Substitutions in a Nanobody Against a DUF3024 Domain-Containing Protein

The target was a bacterial DUF3024 domain-containing protein, and the binder was a nanobody, a single antibody domain that reaches its target mainly through three loops, CDR1, CDR2 and CDR3. Every structure and every binding outcome described here was computed, not measured. Residues are numbered sequentially along each chain as shown.

Target sequence: MIDNKDIISMAEVQIRSFVESKRPQDIEVRKKLDFGYSWDGQTALLFEIRPQWNNPAHILHIEFAKIKYIKSSKQWKLYWRRASGKWEAYEPIPSSDNLQELITEISHDGYGCFFG

Starting nanobody: QVQLQESGGGSVQAGGSLKLSCAASGRISSRYEMGWFRQAPGQDREFVATIAFYGSTDYADSVKGRFTISRDNAKNTGYLQMNSLKPEDTAVYYCAAVRSGASGDLEGYGYWGQGTQVTVSS

Here is the predicted structure of the unmutated complex.
Amino acid sequence: MIDNKDIISMAEVQIRSFVESKRPQDIEVRKKLDFGYSWDGQTALLFEIRPQWNNPAHILHIEFAKIKYIKSSKQWKLYWRRASGKWEAYEPIPSSDNLQELITEISHDGYGCFFG
Amino acid sequence: QVQLQESGGGSVQAGGSLKLSCAASGRISSRYEMGWFRQAPGQDREFVATIAFYGSTDYADSVKGRFTISRDNAKNTGYLQMNSLKPEDTAVYYCAAVRSGASGDLEGYGYWGQGTQVTVSS
Repeated sequence: MIDNKDIISMAEVQIRSFVESKRPQDIEVRKKLDFGYSWDGQTALLFEIRPQWNNPAHILHIEFAKIKYIKSSKQWKLYWRRASGKWEAYEPIPSSDNLQELITEISHDGYGCFFG
Repeated sequence: QVQLQESGGGSVQAGGSLKLSCAASGRISSRYEMGWFRQAPGQDREFVATIAFYGSTDYADSVKGRFTISRDNAKNTGYLQMNSLKPEDTAVYYCAAVRSGASGDLEGYGYWGQGTQVTVSS
């Protein structure tokens, strides 16, 4: 039986690998649009990194996906960012016991909620 | 480059109804929600309602139950049915195709119409 500690310890590696796969390889392109994540041991926030349109010295982190582990159910919950600024459960697949399934869904983005 | 054009604004008595339309000049990326924001004189532009590409809606608390947002993806057009209008709904209503994230910076990441005046008299 895999416990919560093992699941959590593997999760950041999966998230980091996914985010690295989305980062542009060309350094000059990264100056215009890049990707990052934060991880606090339970919740990942995925974000775009780019300069503000009318003030390029100001770098924005625009969060577009939230992935949260729920220890009691051993489930990952997936949220997307609404235009209002609210986080909303991702209705097509709001949870999974398999983090990679959610990452695959984000990458495919069949409904345009994450990358467009 | 997509351009947005509002129509349907005007004057109405309190309790009345108006339907706003927003025509887009071309296909809007599904990463953007279509929506409505409003601005009363001397106030910041505030969120009213948005609708995601697949139909999920979001409303400001002040309009829930009175306003209904919809979209017709084939026509690149969004709609805002406004019922039970109140004087406090008086504002310029802006159609937007917006992607949320950094509040206060929406103008850098979305498309905006020129606005249409809605006036609700008591």

In its modelled pose, the starting design sat across several of the target's strands, the loop at Ala83 and Ser84, and the tail that ends the chain, Gly110 to Gly116. From CDR1, the binder's Arg31 formed a salt bridge with the target's Glu48, hydrogen-bonded to the tail's backbone and lay against Phe115 and Gly116, while the binder's Glu33 formed a salt bridge with the target's Arg82. From CDR2, Ala52 and Tyr54 covered the target's Trp80, with Tyr54 also touching Tyr111 and Cys113. Ser56 hydrogen-bonded to Arg82 and Glu88, and Asp58 paired with Lys86. From CDR3, Arg99 formed a second salt bridge with Glu48, Asp105 hydrogen-bonded to Gln52, and Tyr109 rested on Arg50, Leu60 and Ile62. This design was the first current lead.

The first mutant carried three substitutions, Ser29→Tyr and Ser30→Thr in CDR1 and Asp58→Ile in CDR2. It came out behind the current lead in the prediction and was dropped. Asp58 had held the target's Ser84 by a hydrogen bond and Lys86 by a salt bridge, whereas Ser29 and Ser30 had made little or no steady contact. The mutant's placement could not be modelled with confidence, so its new contacts are unknown. Isoleucine has no charge to offer Lys86, which may have contributed, but the three changes were never separated.

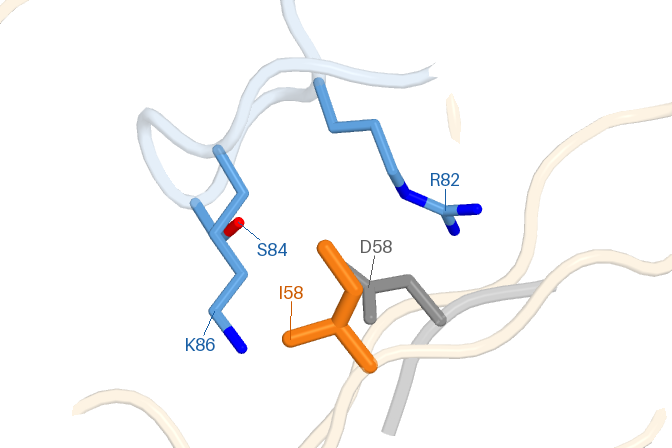
Close-up of Asp58→Ile, with the old side chain in gray, the new one in orange and the target's Arg82, Ser84 and Lys86 in blue. Dashes in these pictures mark polar contacts in a single prediction; some don't hold up in repeat predictions, and the text doesn't count them.

The next mutant combined Asp58→Gln in CDR2 with Asp105→Phe and Gly108→Lys in CDR3. It was predicted to bind about as well as the current lead, which stayed in place. Gln58 kept the hydrogen bond to the target's Ser84 but gave up the salt bridge with Lys86, as expected of an uncharged side chain. Phe105 exchanged a hydrogen bond to Gln52 for contact with Ile62, and Lys108 settled on Trp53. The whole pose moved, and Arg31 lost its salt bridge with Glu48, while Tyr32 gained contact with Gly116. Gains and losses may roughly have cancelled.

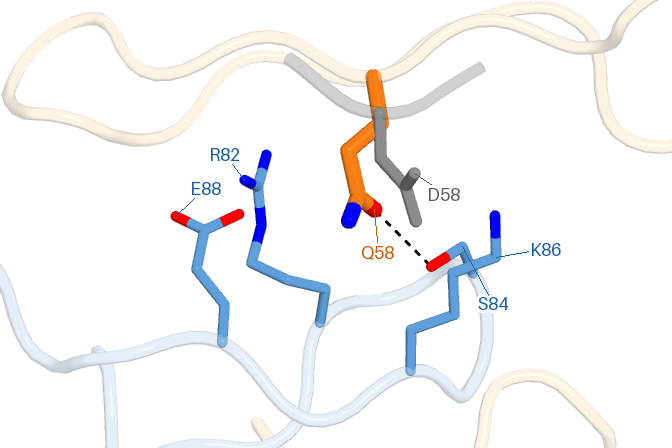
Close-up of Asp58→Gln, with the target's Arg82, Ser84, Lys86 and Glu88.

A single substitution in CDR2 followed, Ser56→Asn. The prediction could hardly tell this mutant from the current lead, and the lead was kept. Ser56 had bonded to the target's Arg82 through its own backbone, and had further hydrogen bonds to Arg82 and Glu88. Asn56 kept the backbone bond and the one to Glu88, losing only the extra bond to Arg82. Both side chains are polar and uncharged, which probably explains why so little changed.

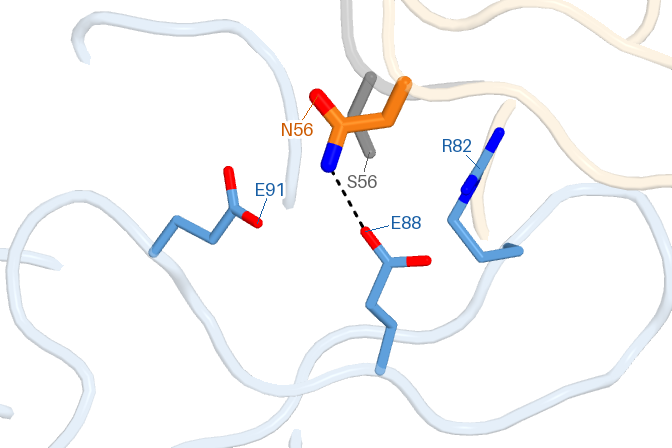
Close-up of Ser56→Asn, with the target's Arg82, Glu88 and Glu91.

The next mutant joined Glu33→Asp in CDR1, Phe53→Lys in CDR2 and Ser100→Val in CDR3. It was a poorer predicted binder than the current lead and went no further. Glu33 had touched the target's Trp80 and Ala83 and made the salt bridge with Arg82; Phe53 had no steady partner, and Ser100 only grazed its surroundings. No reliable placement emerged for the mutant. Aspartate keeps the negative charge but is shorter, so it may have reached Arg82 less well, though either of the other changes could equally be responsible.

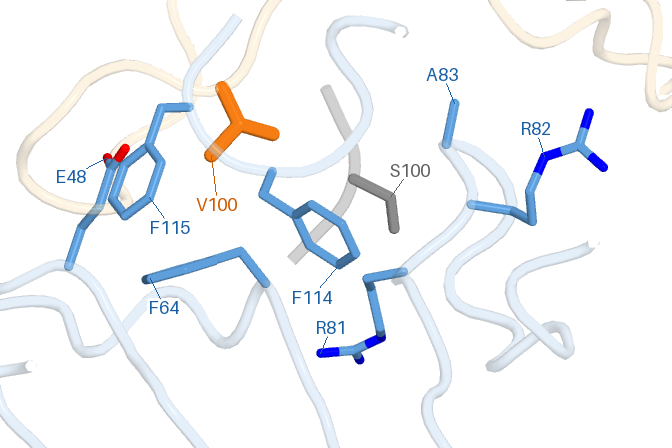
Close-up of Ser100→Val, laid onto the earlier design's pose, with the target's Arg81, Arg82, Ala83 and nearby residues.

Then came Tyr54→Arg in CDR2 with Arg99→Asp and Tyr109→Gly in CDR3. This mutant, too, fell behind the current lead in the prediction and was set aside. All three original residues had been working: Tyr54 on Trp80, Tyr111 and Cys113, Arg99 in its salt bridge with Glu48, and Tyr109 on Arg50, Leu60 and Ile62. The model could not place the mutant dependably. Asp99 would put a negative charge where a positive one had faced the target's Glu48, a likely handicap, but its share of the loss cannot be isolated.

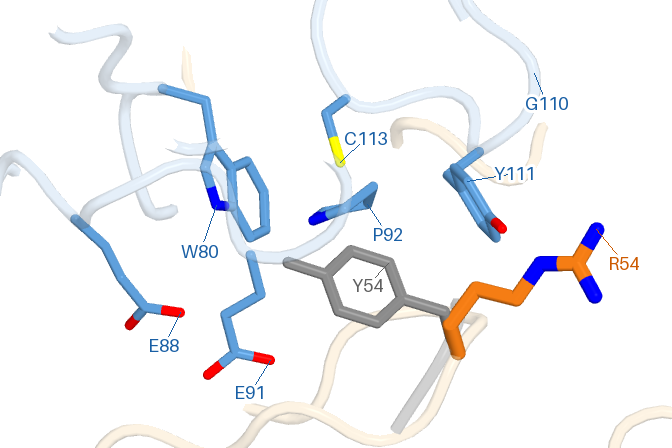
Close-up of Tyr54→Arg, laid onto the earlier design's pose, with the target's Trp80, Glu91, Pro92, Tyr111 and Cys113 among those drawn.

Ser30→Lys, in CDR1, was tried alone. It came out ahead in the prediction and became the current lead. Ser30 had merely brushed the target's tail at Tyr111, Gly112 and Gly116. Lys30 hydrogen-bonded to the backbone of Gly110 and lay along Tyr111, while Asp105 lost its packing against Gln52. The longer side chain probably helped by reaching a part of the tail that serine could not.

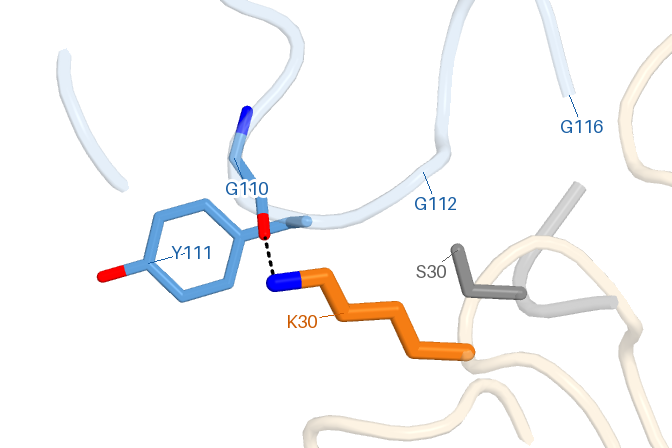
Close-up of Ser30→Lys, with the target's Gly110, Tyr111, Gly112 and Gly116.

With Lys30 in place, Ala52→Ser was made in CDR2. The mutant was level with the current lead in the prediction, so nothing was carried forward. Ala52 had packed on the target's Trp80, and Ser52 made only marginal contact with Trp80 and Arg82. Lys30 also lost its packing on Tyr111, and Tyr54 a hydrogen bond to Trp80. These losses would suggest some penalty, so the contacts do not explain the even result.

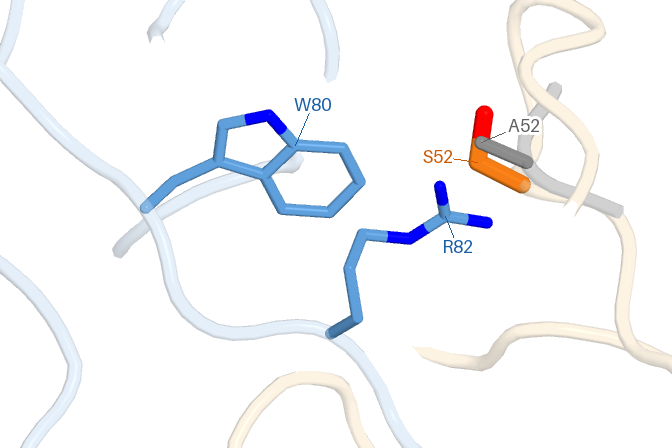
Close-up of Ala52→Ser, with the target's Trp80 and Arg82.

Phe53→Pro, also in CDR2, was the next single substitution. It made a poorer predicted binder, and the current lead stood. Phe53 had no steady contact with the target at this stage, and the mutant's pose was too uncertain to read. Lost contacts therefore cannot account for the result; proline's rigid backbone may have disturbed the loop.

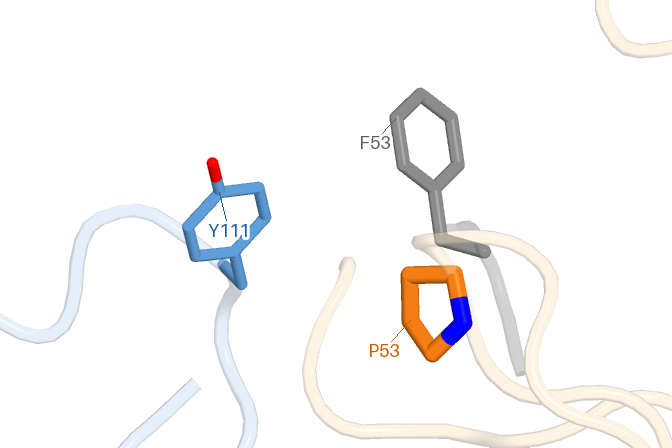
Close-up of Phe53→Pro, with the target's Tyr111.

In CDR3, Ser100→Gly was tested by itself. It came out far ahead in the prediction and became the new current lead. Ser100 had packed on the target's Trp80, while Gly100 only skimmed Arg81, Arg82, Ala83 and their neighbors. The gains appeared elsewhere: Arg31 now hydrogen-bonded to the backbone of Arg81 and Cys113 and packed on Cys113. Lys30, however, lost its contacts with Gly110 and Tyr111. Removing the side chain may have given the binder room to settle differently.

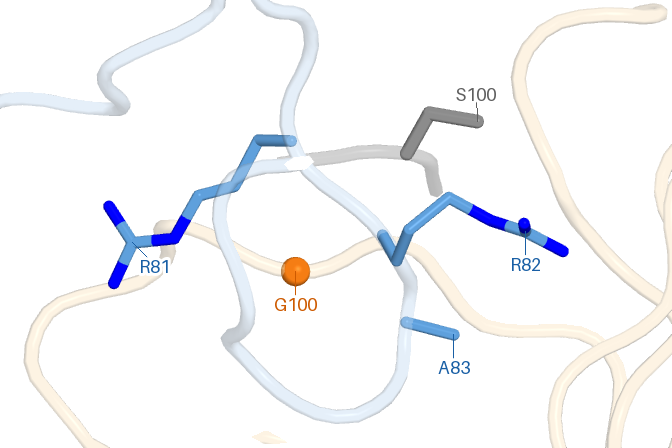
Close-up of Ser100→Gly, with the old binder laid onto the new pose and the target's Arg81, Arg82 and Ala83.

The next mutant had one change in CDR1, Tyr32→Arg. Its predicted binding was about equal to the current lead's, and the lead was retained. Tyr32 had no steady contact, whereas Arg32 packed on the target's Gly116. The pose shifted as well: Arg31 gave up its bonds to Arg81 and Cys113 for a hydrogen bond to the backbone of Gly110 and contact with Tyr111. The exchange looks roughly even.

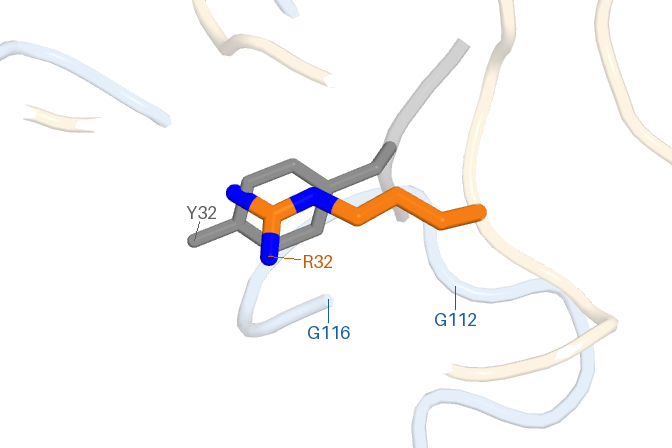
Close-up of Tyr32→Arg, with the old binder laid onto the new pose and the target's Gly112 and Gly116.

Gly104→Ser, in CDR3, followed. This mutant also matched the current lead in the prediction, and was not adopted. Neither glycine nor serine touched the target steadily here, although Tyr109 gained contact with Leu60. A small change at a position away from the target would be expected to matter little.

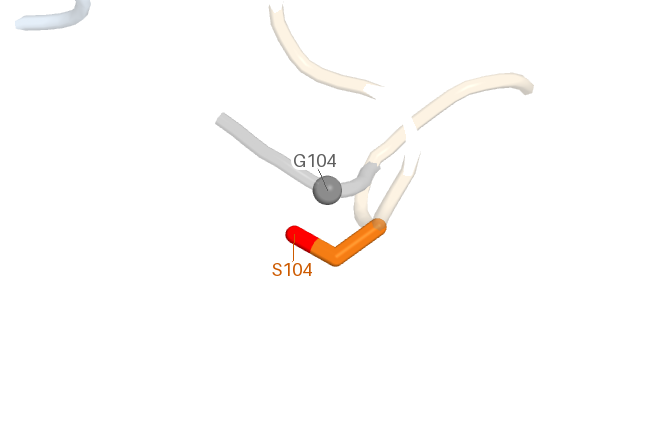
Close-up of Gly104→Ser, where no target residue is close enough to be drawn.

Three substitutions then came together: Arg31→Tyr in CDR1, Tyr54→Gly in CDR2 and Gly101→Ala in CDR3. The mutant came out far behind in the prediction, leaving the current lead untouched. Arg31 had bonded to the backbone of Arg81 and Cys113 and packed on the tail, and Tyr54 had covered Trp80, Tyr111 and Cys113. The mutant had no trustworthy pose. Glycine offers no side chain to replace Tyr54's broad contact, a plausible part of the loss, but the changes cannot be told apart.

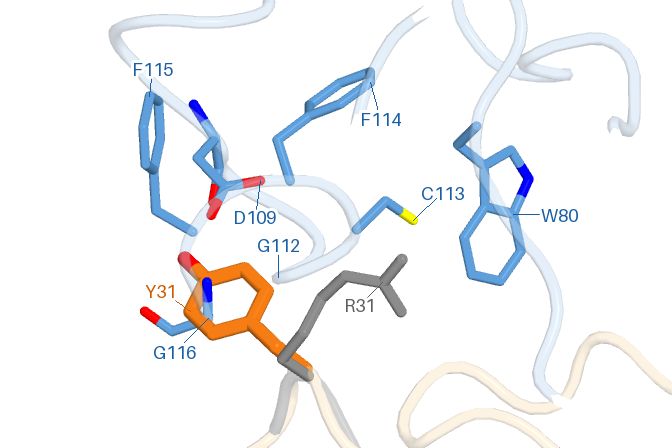
Close-up of Arg31→Tyr, laid onto the earlier design's pose, with the target's Trp80 and tail residues from Gly112 to Gly116 among those drawn.

Arg31→Val was then made alone. It was a poorer predicted binder than the current lead and was discarded. Val31 still packed on the target's Phe115 and Gly116, but the hydrogen bonds to the backbone of Arg81 and Cys113 were gone. New contacts, Glu33 on Trp80 and Arg99 to the backbone of Phe114, evidently did not compensate. Valine's side chain is nonpolar and cannot form such hydrogen bonds, the likeliest reason for the drop.

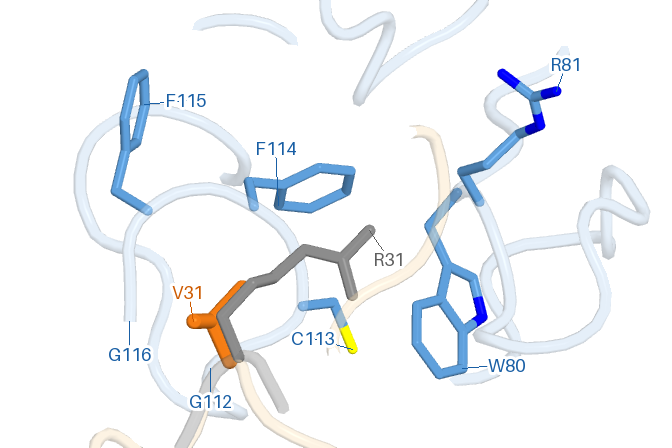
Close-up of Arg31→Val, with the target's Trp80, Arg81 and tail residues from Gly112 to Gly116.

Gly100→Glu revisited CDR3 as a single change. The mutant came out far behind in the prediction, and the current lead kept its glycine. Gly100 had lain close to Ile62, Glu63, Arg81, Arg82 and Ala83 without firm contact. No dependable pose was found for Glu100. A large side chain probably fits poorly in a place where even serine had done less well than glycine.

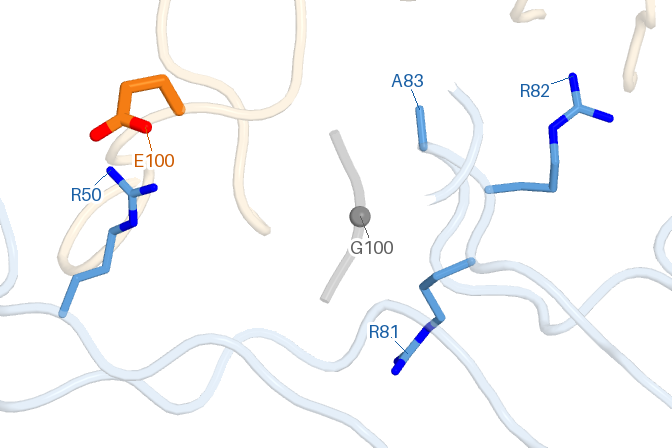
Close-up of Gly100→Glu, laid onto the earlier design's pose, with the target's Arg50, Arg81, Arg82 and Ala83.

Asp105→Glu, another single CDR3 substitution, came next. In the prediction it neither gained nor lost appreciably, and the current lead continued. Asp105 had hydrogen-bonded to the target's Gln52; Glu105 made no steady contact. The charge was unchanged, and the lost bond seems to have counted for little.

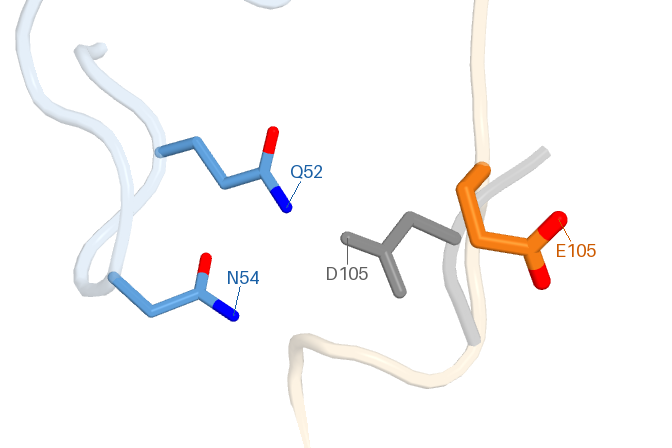
Close-up of Asp105→Glu, with the target's Gln52 and Asn54.

The following mutant brought back Tyr32→Arg, now with Tyr54→Phe in CDR2 and Ser103→Pro in CDR3. It was a better predicted binder and became the current lead. Arg32 packed on Gly116, and Arg31 moved to Gly110 and Tyr111, just as when Tyr32→Arg was made alone. Phe54 kept the target's Trp80, Tyr111 and Cys113 and added Glu91 and Pro92, while Pro103 made no steady contact. Since Arg32 alone had brought no clear gain, the improvement probably needed at least one of the other changes; the wider contact of Phe54 is a candidate, not a proven cause.

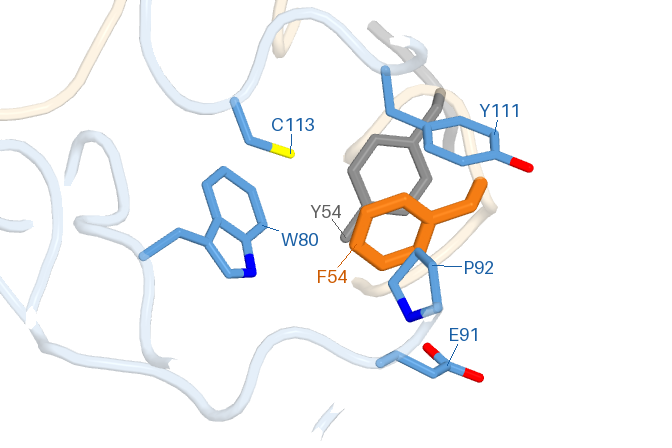
Close-up of Tyr54→Phe, with the target's Trp80, Glu91, Pro92, Tyr111 and Cys113.

Another triple mutant carried Phe53→Pro in CDR2 with Arg99→Lys and Glu107→Gly in CDR3. It came out far behind in the prediction and was rejected. Phe53 now packed on Tyr111, and Arg99 held its salt bridge with Glu48 while lying against Phe115 and Gly116; Glu107 had no steady contact. The mutant's pose was not reliable. Phe53→Pro had already done worse alone, so it may well have contributed here, but the effect of Lys99 remains unresolved.

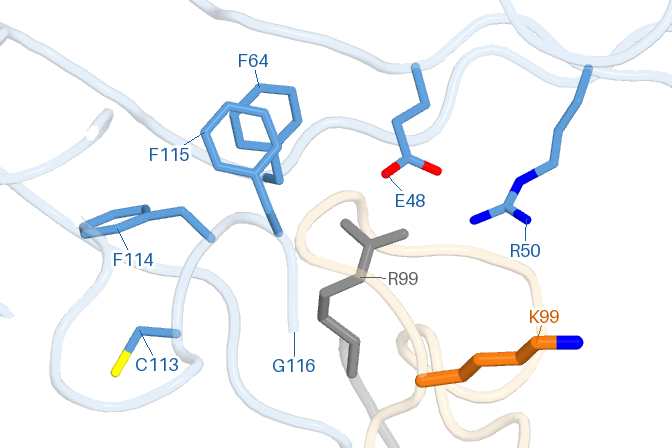
Close-up of Arg99→Lys, laid onto the earlier design's pose, with the target's Glu48, Arg50, Phe114, Phe115 and Gly116 among those drawn.

The overall best was therefore the mutant with Ser30→Lys, Tyr32→Arg, Tyr54→Phe, Ser100→Gly and Ser103→Pro, predicted to bind far better than the starting design, with a confidently modelled interface.

Best design: QVQLQESGGGSVQAGGSLKLSCAASGRISKRREMGWFRQAPGQDREFVATIAFFGSTDYADSVKGRFTISRDNAKNTGYLQMNSLKPEDTAVYYCAAVRGGAPGDLEGYGYWGQGTQVTVSS

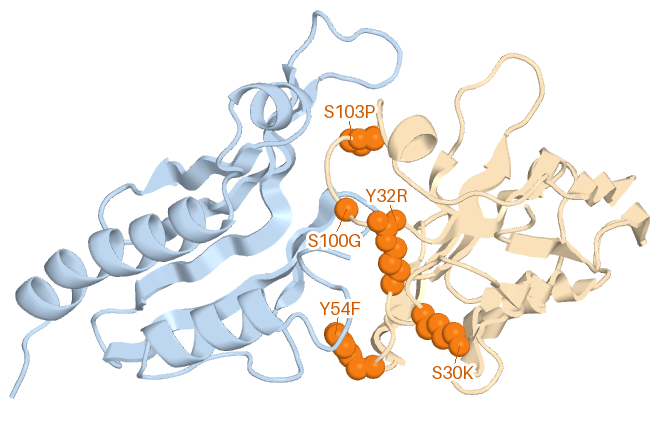
The whole final complex, with the target in pale blue, the binder in pale orange and the side chains that differ from the start shown as orange spheres.

What the predictions favor for this target is a binder that grips the tail and the Trp80 to Lys86 stretch together. At position 31, they favor arginine, whose side chain can hydrogen-bond to the target's backbone; valine alone did worse. At position 30, lysine did better than serine, although its contacts with the tail did not persist in later leads. Position 54 appears to suit a broad aromatic side chain over Trp80 and Tyr111, with phenylalanine in the best design, but arginine, glycine and phenylalanine were all tested there only in company. Position 100 calls for glycine: serine was clearly inferior, glutamate far worse, and valine failed within a group. Proline is best avoided at position 53. Glu33 and Arg99 are worth keeping for their salt bridges with Arg82 and Glu48, though their replacements were never tested alone. Positions 52, 56, 104 and 105 tolerated the conservative single changes tried, which makes them less urgent places to look for gains.